Target: trafficking protein particle complex subunit, from Fungi.

Target sequence: MSSYYFAIVGATDNPIYETEIIPSSRSSALVDSNRQRDEHKHLNQFIIHAALDVVEEYQWNTTAMYLKSIDRFNEFYVSCFVTAGNVKFMLLHDQKSEDSIKQFFTEVYELYVKILMNPFYEKNSTITNPSFDNRIKLAARRFL

Starting minibinder sequence: QRRRMRRRIRRLLSFLRKILLSIAKDSKNSKNSKSRKEEIEKIKRSVEKFIKRRYKNEPEIADELIKGLKELVDAVLKQ

This is the structural model for those sequences.
């Protein structure tokens, strides 16, 4: 409820990028409670990775990259976008607007393709580029 | 199929192991190892509750995940 969690998971199920996202309806004062967020971060990571089992079942039944909501836990949903290279964008959220999530993933995909165009970037490796991180967070503020 | 089930369990336990080791490693520099044990126990309870609800219709997977979770926590806390 307090925040969304976004991850890019590589083809070998390794985390490439992770961040907590504060939806625009939340006060920035909640960000200052970092210790409580850290205690929930690890459960959110586990929820995301448990959803990969469902992604494997669904991704081969469609030609679409955006798989919509593929898993649910309590009031939270996991939405997924899968690239041709089997890289998964995973969002843990309670967002009601499917279009908002699709727009966010589409923006992330464009940013991710730019990373792939860098010949020095090793496929499936961690993305530590601060510009990428800033743009993901801007996209999240814009669409989520 | 038995191969798919084993891979699902291995994937989740491998990821859980990485999380627990990261928490334990941060505690090596702390003066209060009891606080780290409490954090790890909180995560154990939260993950166990999640496994029981999420895999209620797949009890074989749930049982193996909970068993693995308990073994991992014990190993990390033993150091």
């Amino acid at each position: 409820m307090s925040s969304y969690y976004f991850a890019i998971v590589g083809a070998t199920d390794n985390p490439i990028y992770e961040t907590e996202i504060i939806p625009s309806s939340r006060s920035s004062a909640l960000v200052d409670s970092n210790r409580q967020r850290d205690e929930h971060k690890h459960l959110n990571q586990f929820i995301i990775h448990a959803a990969l089992d469902v992604v494997e079942e669904y991704q081969w039944n469609t030609t679409a990259m955006y798989l919509k909501s593929i898993d649910r836990f309590n009031e939270f949903y996991v939405s997924c976008f899968v690239t041709a290279g089997n890289v998964k964008f995973m969002l843990l959220h309670d967002q009601k607007s499917e279009d908002s999530i699709k727009q966010f993933f589409t923006e992330v995909y464009e940013l991710y393709v730019k990373i792939l165009m860098n010949p020095f970037y090793e496929k499936n490796s961690t993305i530590t580029n601060p510009s990428f991180d800033n743009r993901i967070k801007l996209a999240a503020r814009r669409f989520l | 199929q038995r191969r798919r089930m084993r891979r699902r369990i291995r994937r989740l336990l491998s990821f859980l192991r990485k999380i627990l080791l990261s928490i334990a490693k941060d505690s090596k520099n702390s003066k209060n190892s009891k606080s780290r044990k409490e954090e790890i126990e909180k995560i154990k309870r939260s993950v166990e509750k999640f496994i029981k609800r999420r895999y209620k219709n797949e009890p074989e997977i749930a049982d193996e995940l909970i068993k693995g979770l308990k073994e991992l926590v014990d190993a990390v806390l033993k150091q």

All structures and binding outcomes described here were predicted by computation, and none was measured in an assay.

## Round 1

Phe15Tyr in the binder's first helix: a predicted impairment of binding. Phenylalanine had rested against target Gln45, Phe46 and His49, whereas tyrosine kept only His49. The added hydroxyl may have shifted the ring away from its other partners. The starting design remained the incumbent.

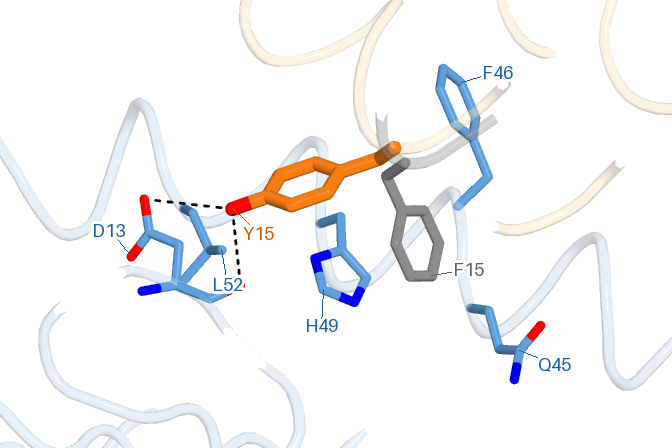
Phe15Tyr, with the old side chain in gray, the new one in orange, and target Asp13, Gln45, Phe46, His49 and Leu52 in blue. Throughout, dashed lines are the polar contacts of just the one model drawn; the description keeps to bonds found in a majority of the models.

## Round 2

The second-helix mutation Arg53Gln strengthened predicted binding, and this variant became the incumbent. Like arginine, glutamine lay against target Phe73 and hydrogen-bonded to Asn74, so the contacts did not explain the gain. A shorter, less flexible side chain may have made the same interactions at a lower entropic cost.

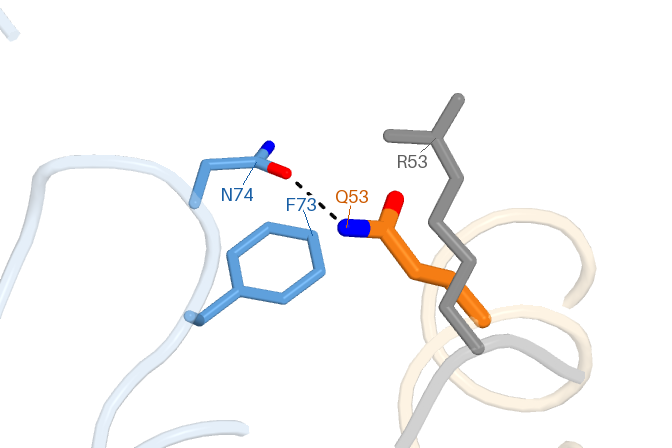
Arg53Gln beside target Phe73 and Asn74.

## Round 3

Engineered into the incumbent, Val47Leu + Phe50Leu preserved predicted binding. On the second helix, binder Leu47 kept target Phe46 and added Leu43, while binder Leu50 lost target Ala50 but retained Leu43, Phe46, Ile47 and Phe73. Binder Ile43 also gained contact with target Glu39, and binder Arg54 with target Phe73. Gains and losses apparently balanced, and the pair was not carried forward.

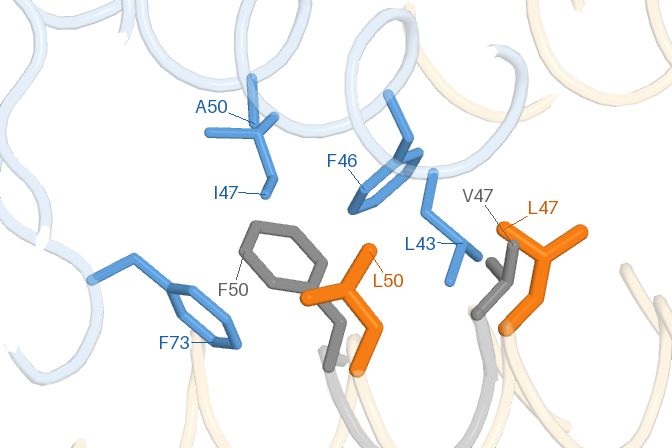
Val47Leu + Phe50Leu with target Leu43, Phe46, Ile47, Ala50 and Phe73.

## Round 4

The Arg11Glu + Glu38Ile variant showed reduced binding in the prediction and was dropped. Binder Arg11, on the first helix, had formed salt bridges with target Asp13, Asp53 and Glu56. Glutamate gave these up and put a negative charge near Asp53, which also lost its packing with binder Arg8. Position 38, on the second helix, made no consistent target contact in either form. The charge reversal was thus the likelier cause, though it was not tested alone.

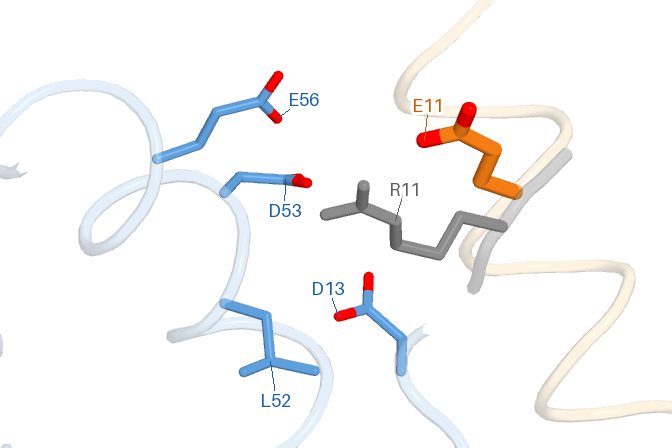
Arg11Glu with target Asp13, Leu52, Asp53 and Glu56.

## Round 5

Carrying Arg54Leu, the binder was predicted to interact far more weakly than the incumbent. This second-helix arginine had formed a salt bridge with target Asp71, which leucine could not supply. The variant could not be placed reliably on the target, so its new contacts were unknown and the lost charge pair was only a plausible explanation. The binder kept Arg54.

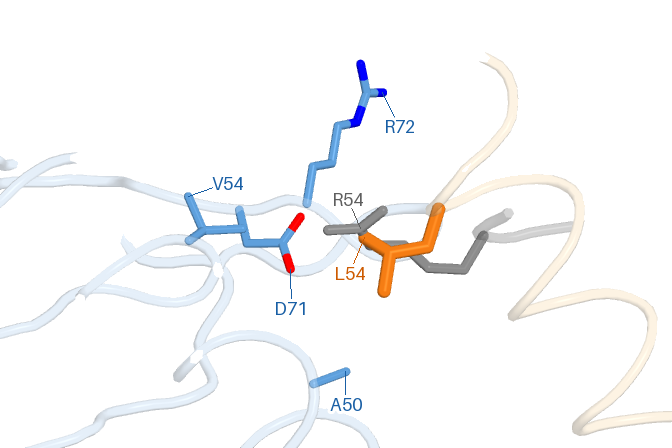
Arg54Leu with target Ala50, Val54, Asp71 and Arg72.

## Round 6

In this binder, Phe50Val reduced predicted binding and was set aside. The ring had spanned target Leu43, Phe46, Ile47, Ala50 and Phe73, but valine reached only Phe46 and Phe73. Binder Ile43 also lost target His42, and binder Val47 lost target Phe46. Valine seemed too small for a hydrophobic patch that leucine had largely covered in round 3.

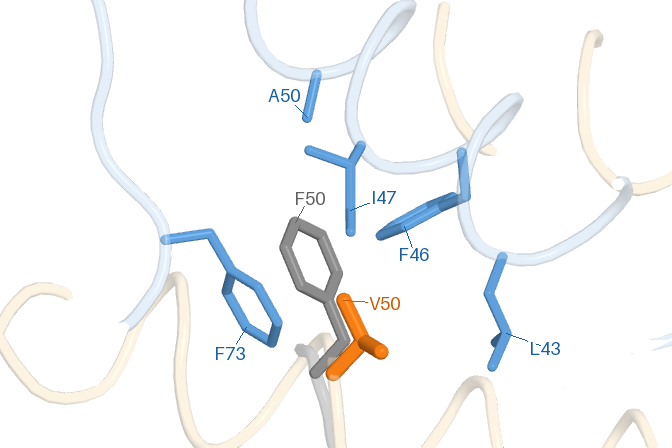
Phe50Val with target Leu43, Phe46, Ile47, Ala50 and Phe73.

## Round 7

Phe15Asn in the binder: a predicted wash. Asparagine gave up target Gln45 and Phe46, but stayed against His49 and hydrogen-bonded to both His49 and Asp13. Meanwhile, binder Ile19 picked up target Gln45 and Phe46. These compensations, not seen with tyrosine, may explain why asparagine was tolerated. The incumbent kept Phe15.

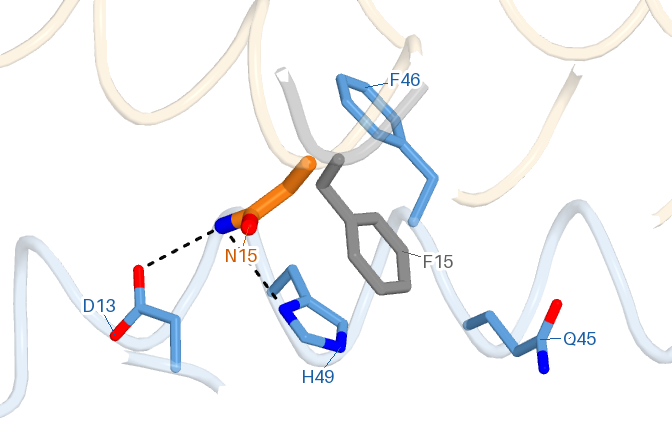
Phe15Asn with target Asp13, Gln45, Phe46 and His49.

## Round 8

The aromatic substitution Gln53Phe in the binder weakened modelled binding and was not kept. Phenylalanine still touched target Phe73 but had no polar group to hydrogen-bond with Asn74. This suggested that the position contributed more than packing alone.

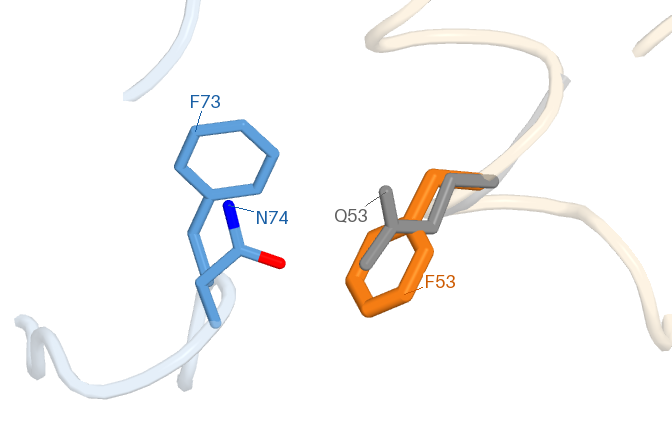
Gln53Phe beside target Phe73 and Asn74.

## Round 9

Introduced into the incumbent, Gln53Asn loosened predicted binding. Asparagine offered the same amide on a chain shorter by a methylene, and it held neither target Phe73 nor Asn74. Reach therefore appeared to matter along with polarity, since both arginine and glutamine had spanned the gap. The binder retained Gln53.

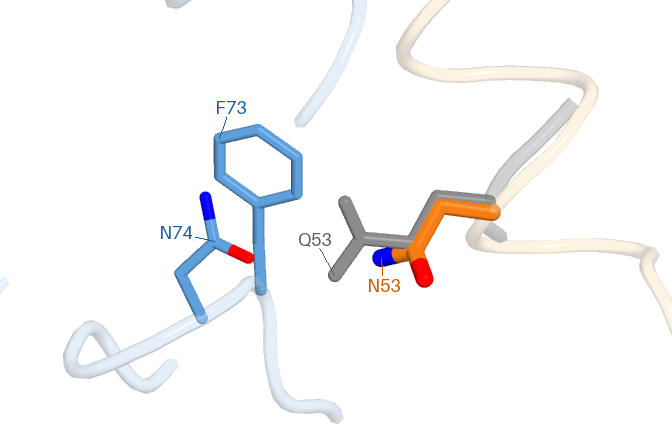
Gln53Asn beside target Phe73 and Asn74.

## Round 10

The Ile43Phe + Tyr55Phe variant showed improved computed binding and became the incumbent. Both sites lay on the second helix. Binder Phe43 leaned on target His42, as isoleucine had. Binder Tyr55 had only grazed target Ala50, and its replacement made no lasting contact. Elsewhere, binder Ile19 gained target Phe46. An aromatic ring may have suited the histidine better, or removing the hydroxyl may have helped the helices settle, but neither mutation could be credited separately.

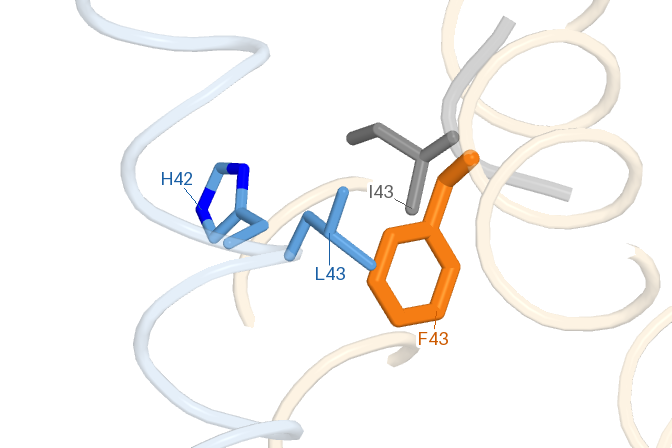
Ile43Phe beside target His42 and Leu43.

## Round 11

With Arg8Phe, the binder's predicted interaction was far weaker than the incumbent's. This first-helix position still touched target Asp53, but its salt bridge to that residue was gone. Placing a nonpolar ring against a carboxylate was probably costly, and a new contact between binder Leu12 and target His49 did not make up the difference. The mutation was dropped.

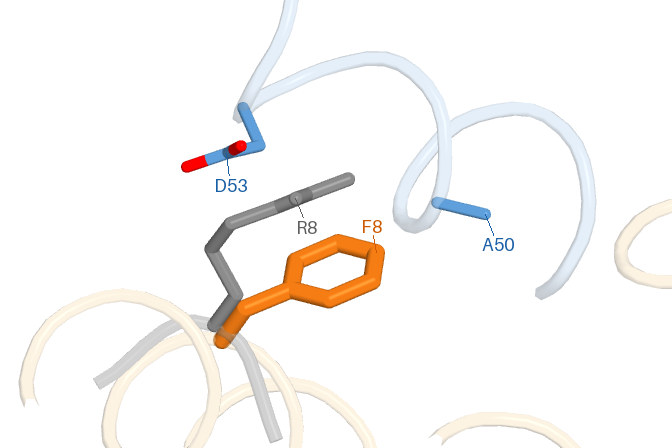
Arg8Phe beside target Ala50 and Asp53.

## Round 12

In this binder, Arg11Trp + Arg54Tyr sharply reduced predicted binding, and neither was kept. Binder Trp11 lay against target Asp13, His49 and Leu52, in place of salt bridges to Asp13, Asp53 and Glu56. Binder Tyr54 touched target Ala50 and Asp71, trading the Asp71 salt bridge for a hydrogen bond. Aromatic packing seemed a poor substitute for positive charge, although each mutation's share of the loss was unresolved.

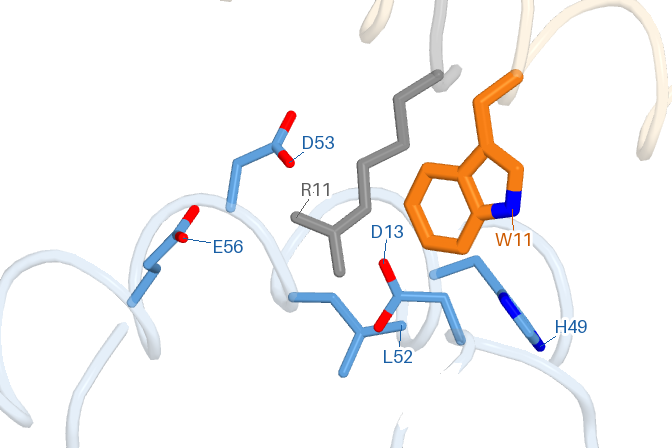
Arg11Trp with target Asp13, His49, Leu52, Asp53 and Glu56.

## Round 13

Lys42Val in the binder's second helix: predicted binding about level. Lysine had lain along target Glu39 and formed a salt bridge with it, whereas valine scarcely brushed it. That ion pair apparently added little, perhaps because water competed for it. The incumbent was unchanged.

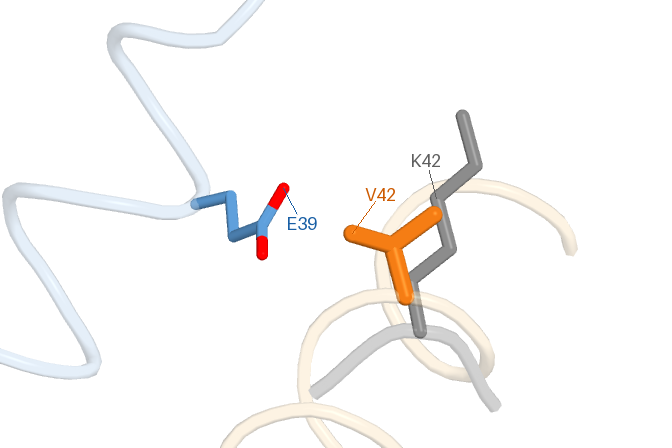
Lys42Val beside target Glu39.

## Round 14

The charge-conserving mutation Arg54Lys left modelled binding essentially as it was. Lysine maintained the salt bridge to target Asp71 and added contact with Ala50. Set beside the leucine result, this suggested that positive charge mattered more here than arginine's particular shape. Arg54 stayed in the incumbent.

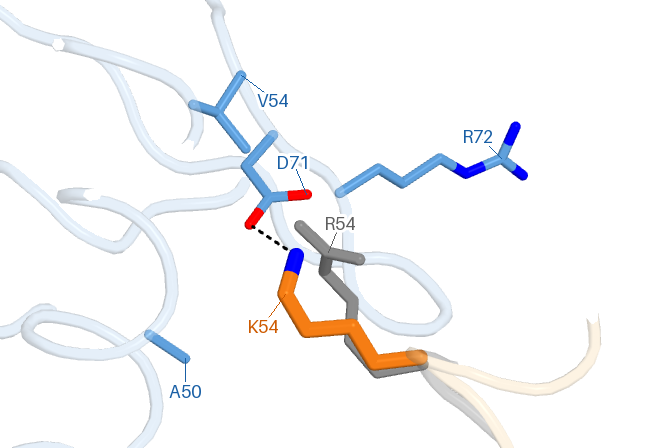
Arg54Lys with target Ala50, Val54, Asp71 and Arg72.

## Round 15

Built into the incumbent's first helix, Leu12Ile greatly loosened predicted binding and was discarded. Leucine had touched target Phe46 and Ala50, but isoleucine kept only Phe46, and binder Arg11 lost its salt bridge to target Asp53. Since the side chains were isomers, shape was the likely problem: branching next to the backbone may have disturbed the local fit.

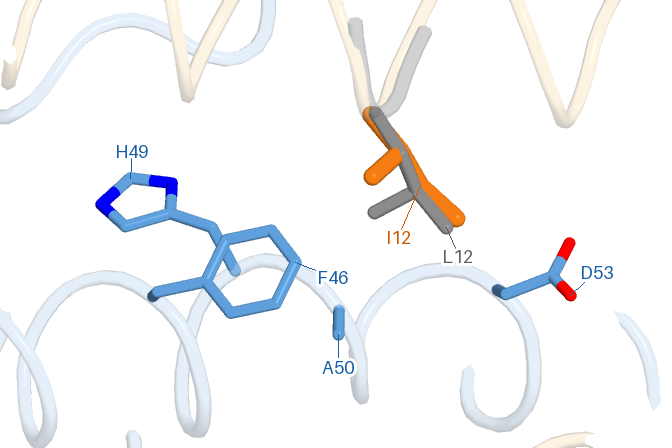
Leu12Ile with target Phe46, His49, Ala50 and Asp53.

## Round 16

The Ile19Val variant showed much reduced binding in the prediction. From the first helix, isoleucine had reached target His42, Gln45 and Phe46, while valine, a methyl group smaller, reached only His42. Binder Leu12 gained target His49, but the lost packing apparently outweighed this. The incumbent kept Ile19.

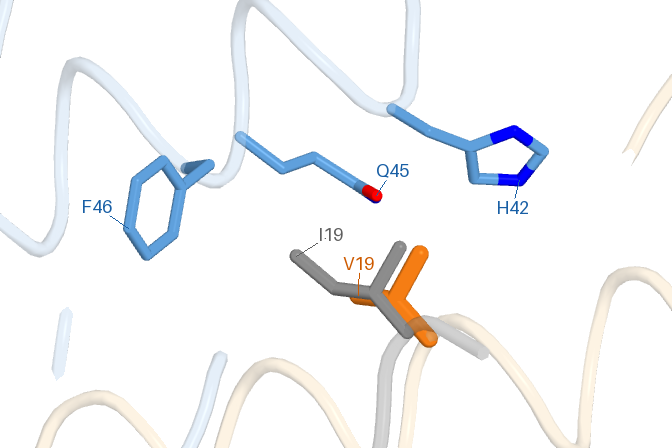
Ile19Val with target His42, Gln45 and Phe46.

## Round 17

Carrying Leu12His, the binder formed a stronger predicted interaction than the incumbent and replaced it. Histidine kept target Phe46, exchanged Ala50 for His49, and hydrogen-bonded to His49 and Asp53. Binder Arg11 also settled against target His49. The imidazole ring, able both to pack and to hydrogen-bond, probably suited this boundary between hydrophobic and acidic surfaces.

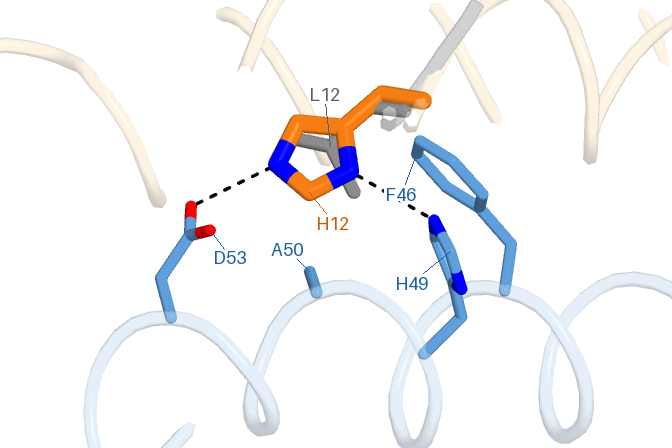
Leu12His with target Phe46, His49, Ala50 and Asp53.

## Final design

The best design combined Leu12His + Ile43Phe + Arg53Gln + Tyr55Phe. It was predicted to bind far better than the starting design, with a confidently modelled interface.

Final sequence: QRRRMRRRIRRHLSFLRKILLSIAKDSKNSKNSKSRKEEIEKFKRSVEKFIKQRFKNEPEIADELIKGLKELVDAVLKQ

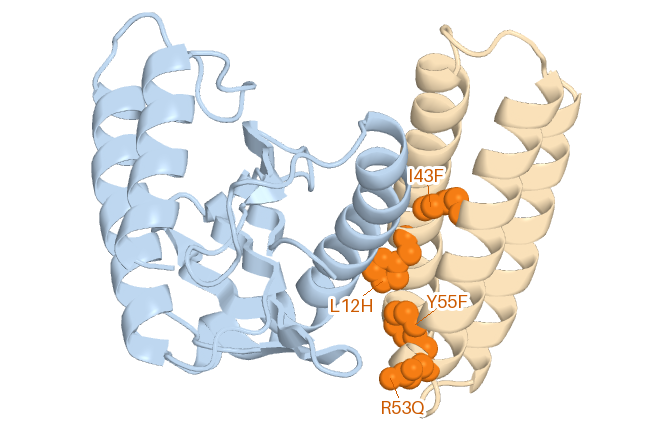
The final complex, with the target in pale blue, the binder in pale orange, and side chains that differ from the start as orange spheres.

## What the predictions favored

The predictions favored positive charge facing the target's acidic residues: binder Arg8 at target Asp53, binder Arg11 among target Asp13, Asp53 and Glu56, and arginine or lysine at binder position 54 opposite target Asp71. The salt bridge from binder Lys42 appeared dispensable.

Around target Phe46 and His42, they favored hydrophobic side chains with enough reach, notably binder Ile19 and Phe50. Leucine at position 50 was tolerated alongside Val47Leu, and phenylalanines at 43 and 55 were favored as a pair. Binder position 15 accepted phenylalanine or asparagine. Where nonpolar and polar surfaces met, the preferred residues both packed and hydrogen-bonded: binder His12 at target Phe46, His49 and Asp53, and binder Gln53 at target Phe73 and Asn74.

The predictions argued against removing or reversing the binder's positive charge at positions 8, 11 and 54, shrinking 19 or 50 to valine, and placing isoleucine at 12, tyrosine at 15, or asparagine or phenylalanine at 53.